Variants of a Nanobody Against a RelE/ParE Family Toxin

The target is a type II toxin-antitoxin system RelE/ParE family toxin from Micromonosporaceae, and the binder is a nanobody. Residues in both are numbered sequentially along the chains shown.

Target sequence: MTKEWQFYEAPGGGSPVQKAIGKYQLTTAELARLYVVMNRVAEGRTRPGDVKALRDGVLEVRVRIGSRNFRLAYAELDGGLVLLGLHFFHKQRQVEDRHIDTAADRLKDWLSRHGA

Starting nanobody, the first template: QVQLQESGGGLVQAGGSLRLTCALSERRFMKFSLGWFRQPPGKEREFVASLEYLSLSTHYTDSVKGRFTISRDNAENTLYLQMNSLKTEDTAVYYCAAAVSPAGTSADEYDYWGQGTQVTVSS

Predicted structure:
């Protein structure tokens, strides 16, 4: 069963996750690397290292693009049929609590506005 | 099956506005690029605008820059083309398109197509 990726939208209609992806100015080939891993997650075909559970209902997709390690924090919603992208960032060594907090705050905000 | 369906076309006076809508019904594939193309009377299909799904980066053909805006709504799985300050040369059948791999301004790069909606701009 294929899951659907959605992205967090701020109360004013902004798209901070996709804006963050755009900020890194990834080439088309680099974006394709991210698409491959996200598709594996959506199709239930994750490989070791693709995802990691964090805290507060937040998980992360992990992808290496060139020399940089990127993370897409997300949550599973609607009985696992929806994957909600919450935060996209470049990681050096370990995921800092501020990134997890950002994702968790966005999840709380989204759920408060979408009847969860 | 990926299905795209355009709506919102019609007849409008020059200087007017229209908003085209493209419903994307299939959820099992992840889109890489979304686009709008148009085919003026007696001419080949030409690129209008594109949007990269993850980054929301956009690209427009020069003749529509500043007048047309491509956008999408994640919740409704819908692509839009807001067309302002319409000119008679914008008269065409407008098509939405989607690609599951990197795509730019060439129609050959897009995998799935709607059936088109007529836009007619009268002077």
């Amino acid at each position: 069963m294929t899951k659907e990726w959605q992205f967090y939208e701020a109360p004013g209609g902004g798209s901070p996750v996709q804006k963050a992806i755009g900020k890194y100015q990834l080439t088309t080939a680099e974006l394709a690397r991210l698409y491959v891993v996200m598709n594996r997650v959506a199709e239930g075909r994750t490989r070791p290292g693709d995802v990691k559970a964090l805290r507060d209902g937040v998980l992360e997709v992990r992808v290496r693009i060139g020399s940089r390690n990127f993370r897409l924090a997300y949550a599973e919603l609607d009985g696992g049929l929806v994957l909600l992208g919450l935060h996209f960032f470049h990681k050096q060594r370990q995921v800092e609590d501020r990134h997890i907090d950002t994702a968790a705050d966005r999840l709380k905000d989204w759920l408060s506005r979408h009847g969860a | 099956q990926v299905q795209l369906q355009e709506s919102g076309g019609g007849l409008v006076q020059a200087g007017g506005s229209l908003r085209l809508t493209c419903a994307l019904s299939e959820r099992r594939f992840m889109k890489f690029s979304l686009g709008w193309f148009r085919q003026p009377p007696g001419k080949e299909r030409e690129f209008v605008a594109s949007l990269e799904y993850l980054s929301l980066s956009t690209h427009y053909t020069d003749s529509v820059k500043g007048r047309f805006t491509i956008s999408r709504d994640n919740a409704e799985n819908t692509l839009y083309l807001q067309m302002n300050s319409l000119k008679t040369e914008d008269t065409a059948v407008y098509y939405c398109a989607a690609a599951v791999s990197p795509a730019g301004t060439s129609a050959d790069e897009y995998d799935y197509w709607g059936q088109g909606t007529q836009v007619t701009v009268s002077s």

Structures and outcomes alike were computed, not measured: each variant was judged by how its modelled complex with the target compared with that of the template.

The first variant carried the mutations Phe32Ile/Leu54Val. In the template, Phe32 in CDR1 packed against the target's Tyr35, while Leu54 in CDR2 sat among the target's Phe7, Ile21, Leu34, Tyr35 and Met38. The double mutation is predicted to strongly impair binding, so the template stayed unchanged. No reliable arrangement of the new side chains emerged. Val is smaller than Leu and Ile lacks the aromatic ring of Phe, so a loss of nonpolar contact may be to blame.

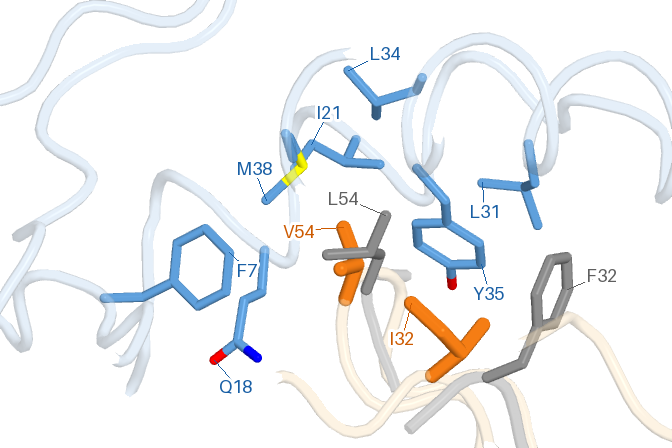
Close-up of Phe32Ile/Leu54Val, with the old side chains in gray, the new ones in orange and target residues including Phe7, Leu34, Tyr35 and Met38 in blue. The close-ups each come from a single predicted structure, whose polar contacts are dashed; the text counts only contacts that most of the models share.

The next variant combined Leu56Phe/Pro102Ile. Leu56, in CDR2, lay against the target's Gln18, and Pro102, in CDR3, against the target's Thr28. The predicted effect is strongly negative, and the template was kept. The model gave no dependable placement for either new residue. Phe is bulkier than Leu, which may make it a poor fit beside Gln18, but the two mutations were not tested apart.

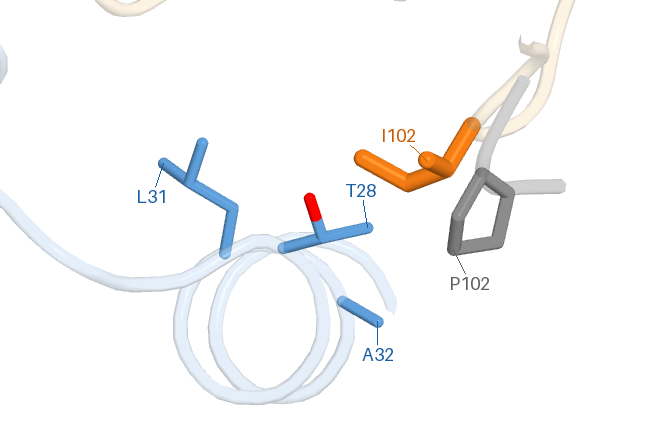
Close-up of Pro102Ile, with the target's Thr28, Leu31 and Ala32.

Phe32Tyr/Ser55His came next. Phe32 packed against the target's Tyr35, and Ser55, in CDR2, made only slight contact with the target's Gln18, Ile21 and Gly22. This pair is predicted to be very harmful, and neither mutation was carried forward. Again the new contacts could not be assigned with any certainty. His is much larger than Ser, so crowding at position 55 is one plausible reason.

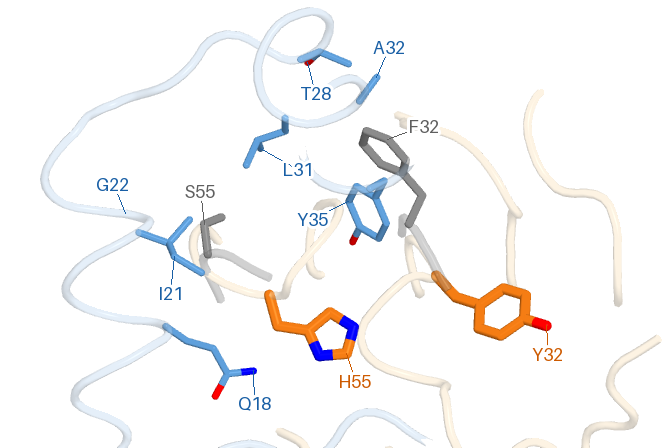
Close-up of Phe32Tyr/Ser55His laid onto the template's pose, with target residues including Gln18, Ile21, Gly22 and Tyr35.

Three mutations were then made together: Lys31Ile/Glu52Ile/Ser101Phe. Lys31 in CDR1 and Ser101 in CDR3 had no steady contact with the target, whereas Glu52 in CDR2 packed against the target's Leu31. The variant is predicted to improve binding, and it became the new template with all three mutations. Ile52 kept the contact with the target's Leu31, Ile31 grazed Tyr35, and Phe101 still had no lasting contact. The backbone of Met30 also gained a hydrogen bond to Tyr35. A nonpolar side chain probably suits the target's Leu31 better than a charged one, though the benefit cannot be assigned to any single mutation.

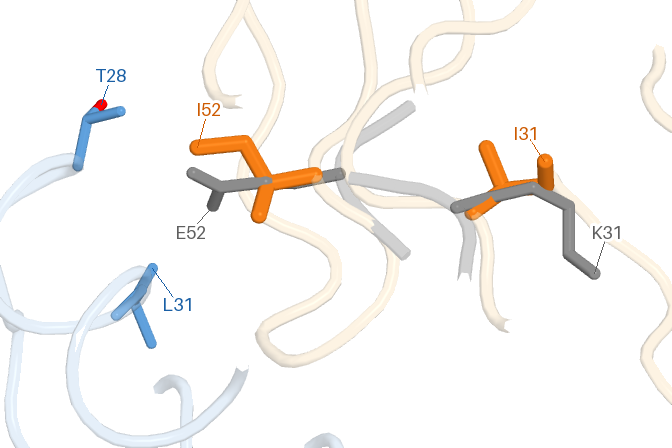
Close-up of Lys31Ile/Glu52Ile, with the target's Thr28 and Leu31.

On this template, the variant Leu54Phe/Pro102Val was built. Leu54 now packed against the target's Phe7, Leu34, Tyr35 and Met38, and Pro102 still lay on Thr28. Binding is predicted to be greatly diminished, and the template did not change. Phe54 lost Phe7 and Met38 while reaching Ile21 and Leu31, and Val102 moved from Thr28 to Ala32. The larger aromatic ring probably could not occupy the space that Leu had filled.

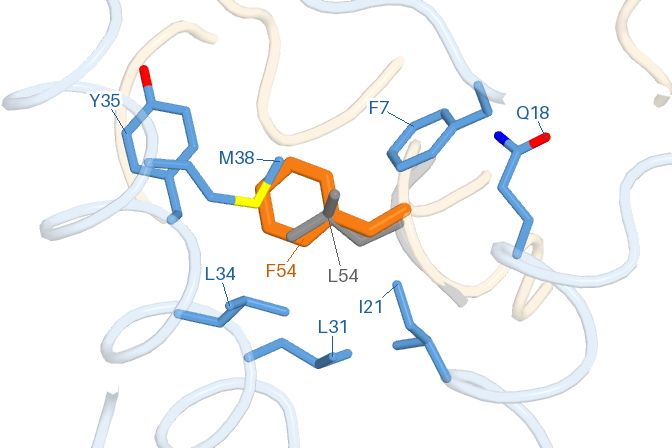
Close-up of Leu54Phe, with target residues including Phe7, Ile21, Leu31, Leu34, Tyr35 and Met38.

Met30Ser/Leu54His changed two nonpolar residues. Met30, in CDR1, packed against the target's Trp5, Tyr35 and Met38 and bonded to Tyr35 through its backbone; Leu54 had the contacts just described. The variant is predicted to impair binding severely, so both residues were retained. Its contacts could not be modelled with confidence. Ser and His are more polar than the residues they replaced, and probably suit these largely nonpolar surroundings less well.

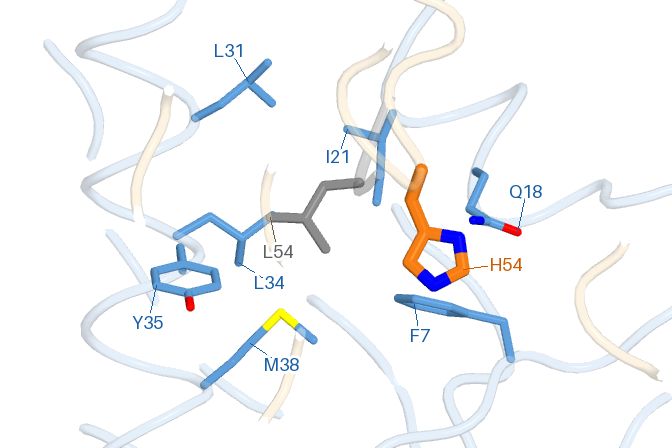
Close-up of Leu54His laid onto the template's pose, with target residues including Phe7, Leu34, Tyr35 and Met38.

Arg27Tyr/Arg28Glu altered the charge of CDR1. Arg27 packed against the target's Glu4 and formed a salt bridge with it, while Arg28 lightly touched Thr2, Lys3 and Glu4. The predicted effect is negative, and the template remained in place. Tyr27 had no steady contact, and Glu28 only brushed Thr2. Removing two positive charges and adding a negative one near the target's Glu4 is likely to be unfavorable.

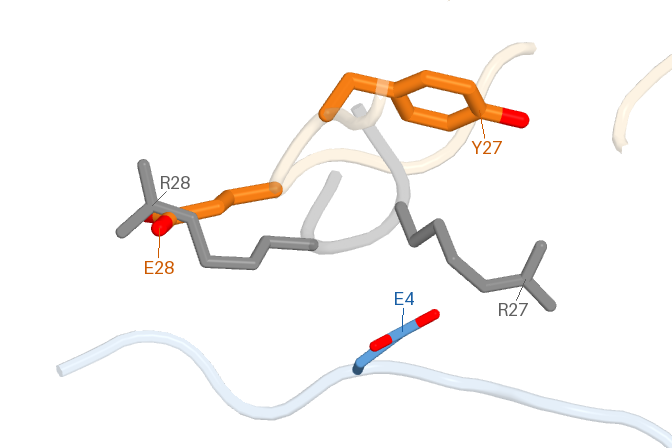
Close-up of Arg27Tyr/Arg28Glu, with the target's Glu4.

In Arg27Lys/Tyr53Leu, the first mutation kept the positive charge at position 27. The second replaced Tyr53, which packed against the target's Phe7 and made a backbone hydrogen bond to Gln18. This pair is predicted to be harmless, with binding about the same, but it was not carried forward. Lys27 lost the contact with Glu4, and Leu53 lost the packing on Phe7 but kept the backbone bond. Asn74 also lost a hydrogen bond to Gln18, while Pro102 gained contact with Ala32. The preserved backbone bond may help explain why so little changed.

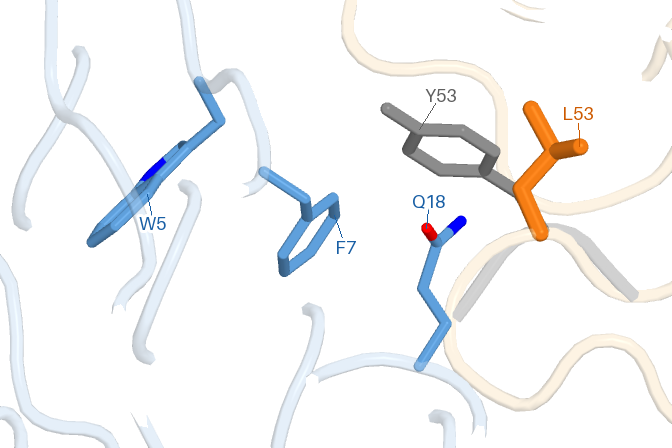
Close-up of Tyr53Leu, with the target's Trp5, Phe7 and Gln18.

Ile31Phe/Phe32Ile/Ile52Ser came next. Ile31 barely met the target's Tyr35, Phe32 now packed against Thr28, Leu31, Ala32 and Tyr35, and Ile52 lay on Leu31. The triple mutation is predicted to be very harmful, and the template was retained. No trustworthy contacts could be drawn for the new residues. Ser is small and polar, so it probably replaces Ile poorly against the target's Leu31, although the other two mutations may have contributed.

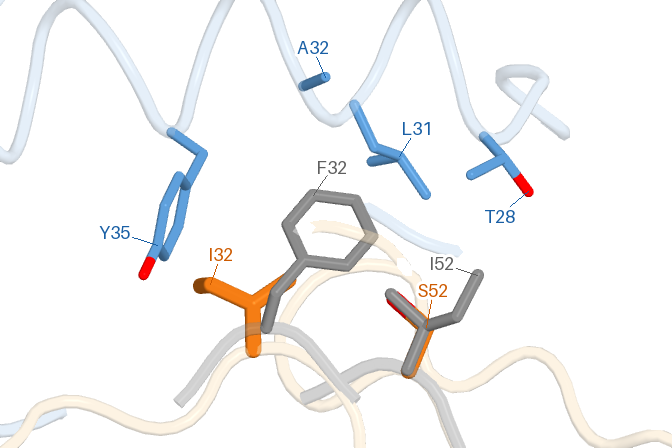
Close-up of Phe32Ile/Ile52Ser laid onto the template's pose, with the target's Thr28, Leu31, Ala32 and Tyr35.

Met30Phe/Pro102Ala followed. Met30 packed against the target's Trp5, Tyr35 and Met38 and bonded to Tyr35 through its backbone, and Pro102 packed on Thr28. The variant is predicted to diminish binding, so the template stood. Phe30 kept the backbone bond but lost the side-chain packing, and Ala102 only skimmed Thr28. Ala is smaller than Pro, which fits the weaker contact there.

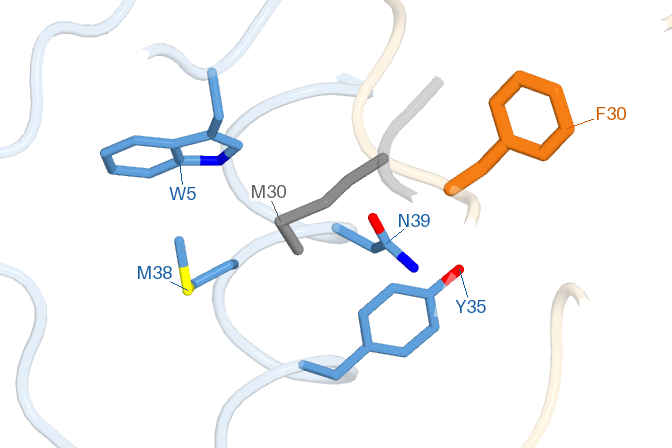
Close-up of Met30Phe, with the target's Trp5, Tyr35, Met38 and Asn39.

Ile31Leu/Leu54Ile exchanged residues of similar size. Ile31 had only slight contact with the target's Tyr35, whereas Leu54 packed against Phe7, Leu34, Tyr35 and Met38. The predicted effect is negative, and neither mutation was kept. Yet several contacts were gained: the binder's Leu31 packed on Trp5, Phe7 and Tyr35 and made a backbone bond to Tyr35, and Ile54 added Ile21. Met30, however, lost its backbone bond to Tyr35 and its packing on Tyr35 and Met38. The new contacts may simply not have made up for those losses.

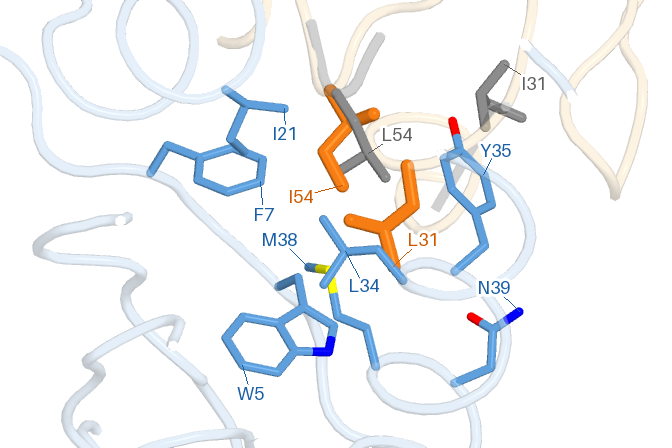
Close-up of Ile31Leu/Leu54Ile, with target residues including Trp5, Phe7, Ile21, Tyr35 and Met38.

Ile52Leu/Leu56Thr changed two CDR2 residues. Ile52 packed against the target's Leu31 and Leu56 against Gln18. Binding is predicted to be strongly impaired, and the template was unchanged. Leu52 scarcely reached the target's Leu31, Thr56 still packed on Gln18, and Arg27 lost its packing on Glu4. The different branching of Leu probably placed its side chain less well at position 52.

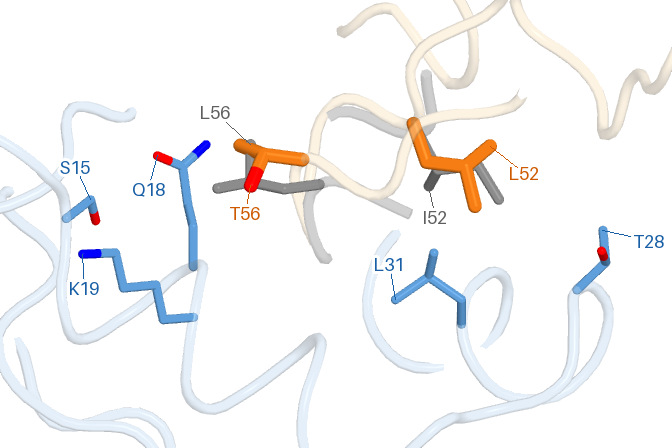
Close-up of Ile52Leu/Leu56Thr, with the target's Ser15, Gln18, Lys19, Thr28 and Leu31.

In Phe29Ile/Leu56Gly, Phe29 had no steady contact with the target, while Leu56 packed against Gln18. The variant is predicted to be very harmful and was set aside. Ile29 remained without steady contact, and Gly56 made only a faint one with Gln18. Ile52 and Ser55 both lost their packing on the target's Leu31. Gly has no side chain to fill the place of Leu, a likely contributor to the loss.

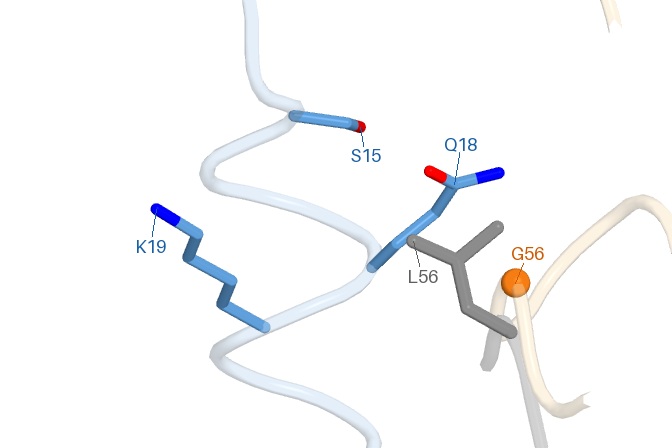
Close-up of Leu56Gly, with the target's Ser15, Gln18 and Lys19.

Leu54Val/Ser55Met returned to two neighboring positions. Leu54 packed against the target's Phe7, Leu34, Tyr35 and Met38, and Ser55 against Leu31. The predicted effect is strongly negative, so the template was kept. Val54 lost Leu34 and Met38 but touched Ile21, while Met55 packed on Ile21, Gly22 and Leu31. The backbone bond from Met30 to Tyr35 also disappeared. The smaller Val probably filled its surroundings less completely, and the extra contacts of Met55 did not compensate.

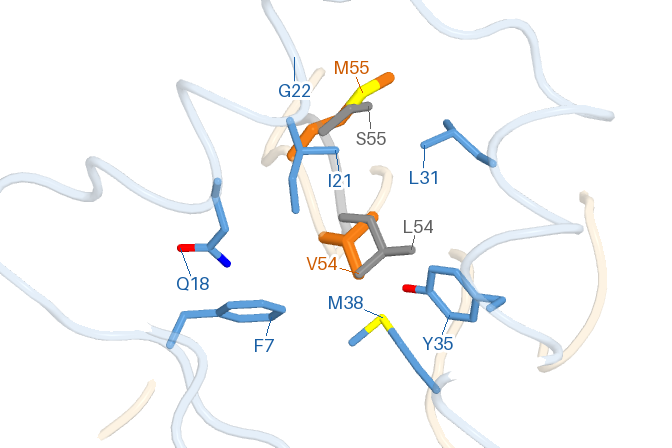
Close-up of Leu54Val/Ser55Met, with target residues including Phe7, Ile21, Gly22, Leu31, Tyr35 and Met38.

Tyr53Trp/Ser55Lys paired two larger side chains. Tyr53 packed against the target's Phe7 and bonded to Gln18 through its backbone, and Ser55 packed on Leu31. The variant is predicted to weaken binding greatly, and it was not adopted. Trp53 kept both interactions. Lys55 packed on Ile21 and Leu31, and its side chain formed a hydrogen bond to the backbone of Leu26, but Ile52 lost its contact with Leu31. These contacts do not by themselves explain so large a drop.

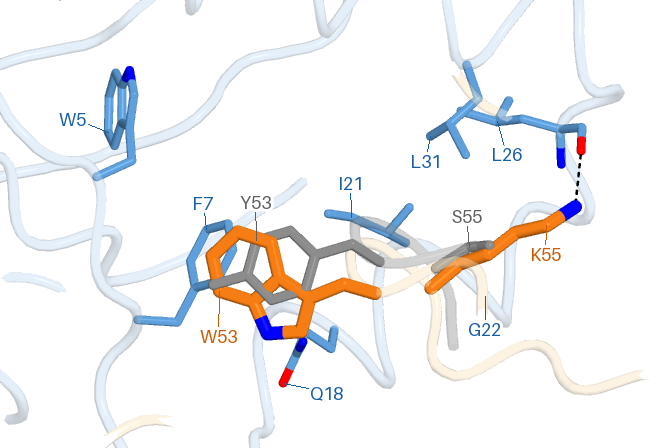
Close-up of Tyr53Trp/Ser55Lys, with target residues including Phe7, Gln18, Ile21, Leu26 and Leu31.

Phe32Gln/Val100Thr was built on the same template. Phe32 packed against the target's Thr28, Leu31, Ala32 and Tyr35, and Val100, in CDR3, made a backbone hydrogen bond to Tyr35. This variant is predicted to boost binding, and both mutations were carried forward. Gln32 packed on Tyr35 alone, and Thr100 kept the backbone bond. Phe29 gained a backbone bond to Glu4 and packing on Trp5, and Arg28 packed on Glu4, while Met30 lost its backbone bond to and packing on Tyr35. The gains around Phe29 may outweigh the losses, but the two mutations were not separated.

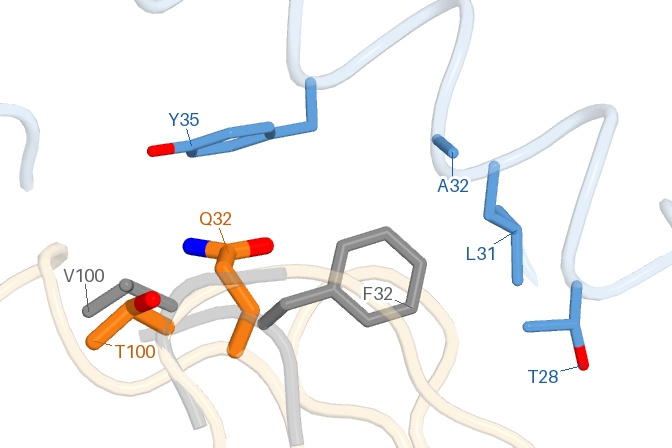
Close-up of Phe32Gln/Val100Thr, with the target's Thr28, Leu31, Ala32 and Tyr35.

That variant is the best design overall, and it is predicted to bind far better than the starting nanobody. It carries Lys31Ile, Phe32Gln, Glu52Ile, Val100Thr and Ser101Phe.

Best design: QVQLQESGGGLVQAGGSLRLTCALSERRFMIQSLGWFRQPPGKEREFVASLIYLSLSTHYTDSVKGRFTISRDNAENTLYLQMNSLKTEDTAVYYCAAATFPAGTSADEYDYWGQGTQVTVSS

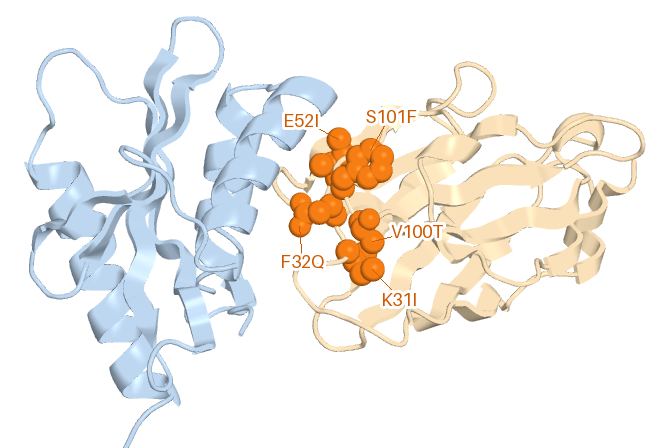
The whole complex, with the target in pale blue, the nanobody in pale orange and the side chains that differ from the start as orange spheres.

The predictions favor a binder that covers the target's largely nonpolar surface, formed by Phe7, Leu31, Leu34, Tyr35 and Met38, with closely fitted CDR2 side chains. Leu54 is central: Val, Phe, His and Ile all accompanied losses, though always beside another mutation. Position 52 favors Ile, which packs on Thr28 and Leu31; Leu and Ser appeared only in weaker variants. Leu is also favored at position 56, against Gln18, where Phe, Thr and Gly did not succeed. Position 55 seems to want the small Ser, since His, Met and Lys all came with large predicted losses. Tyr53 contributes a backbone bond to Gln18, and its side chain may be open to change, as the variant with Leu was neutral.

In CDR3, Pro102 packs on Leu31, Ala32 and Tyr35, and no variant that replaced it improved. Thr100 holds a backbone bond to Tyr35, and Phe101 packs on the same residue. In CDR1, Phe29 meets Trp5, Tyr35 and Met38, and Gln is favored at position 32, where Ile and Tyr fared badly in combination. Positive charge near Glu4 appears sensible, but the exact salt bridge from Arg27 seems dispensable. What to avoid, on this evidence, is a polar or poorly sized side chain at positions 52 and 54, a bulky one at position 55, and a negative charge near Glu4. Because mutations were always made in groups, these remain preferences to test one at a time.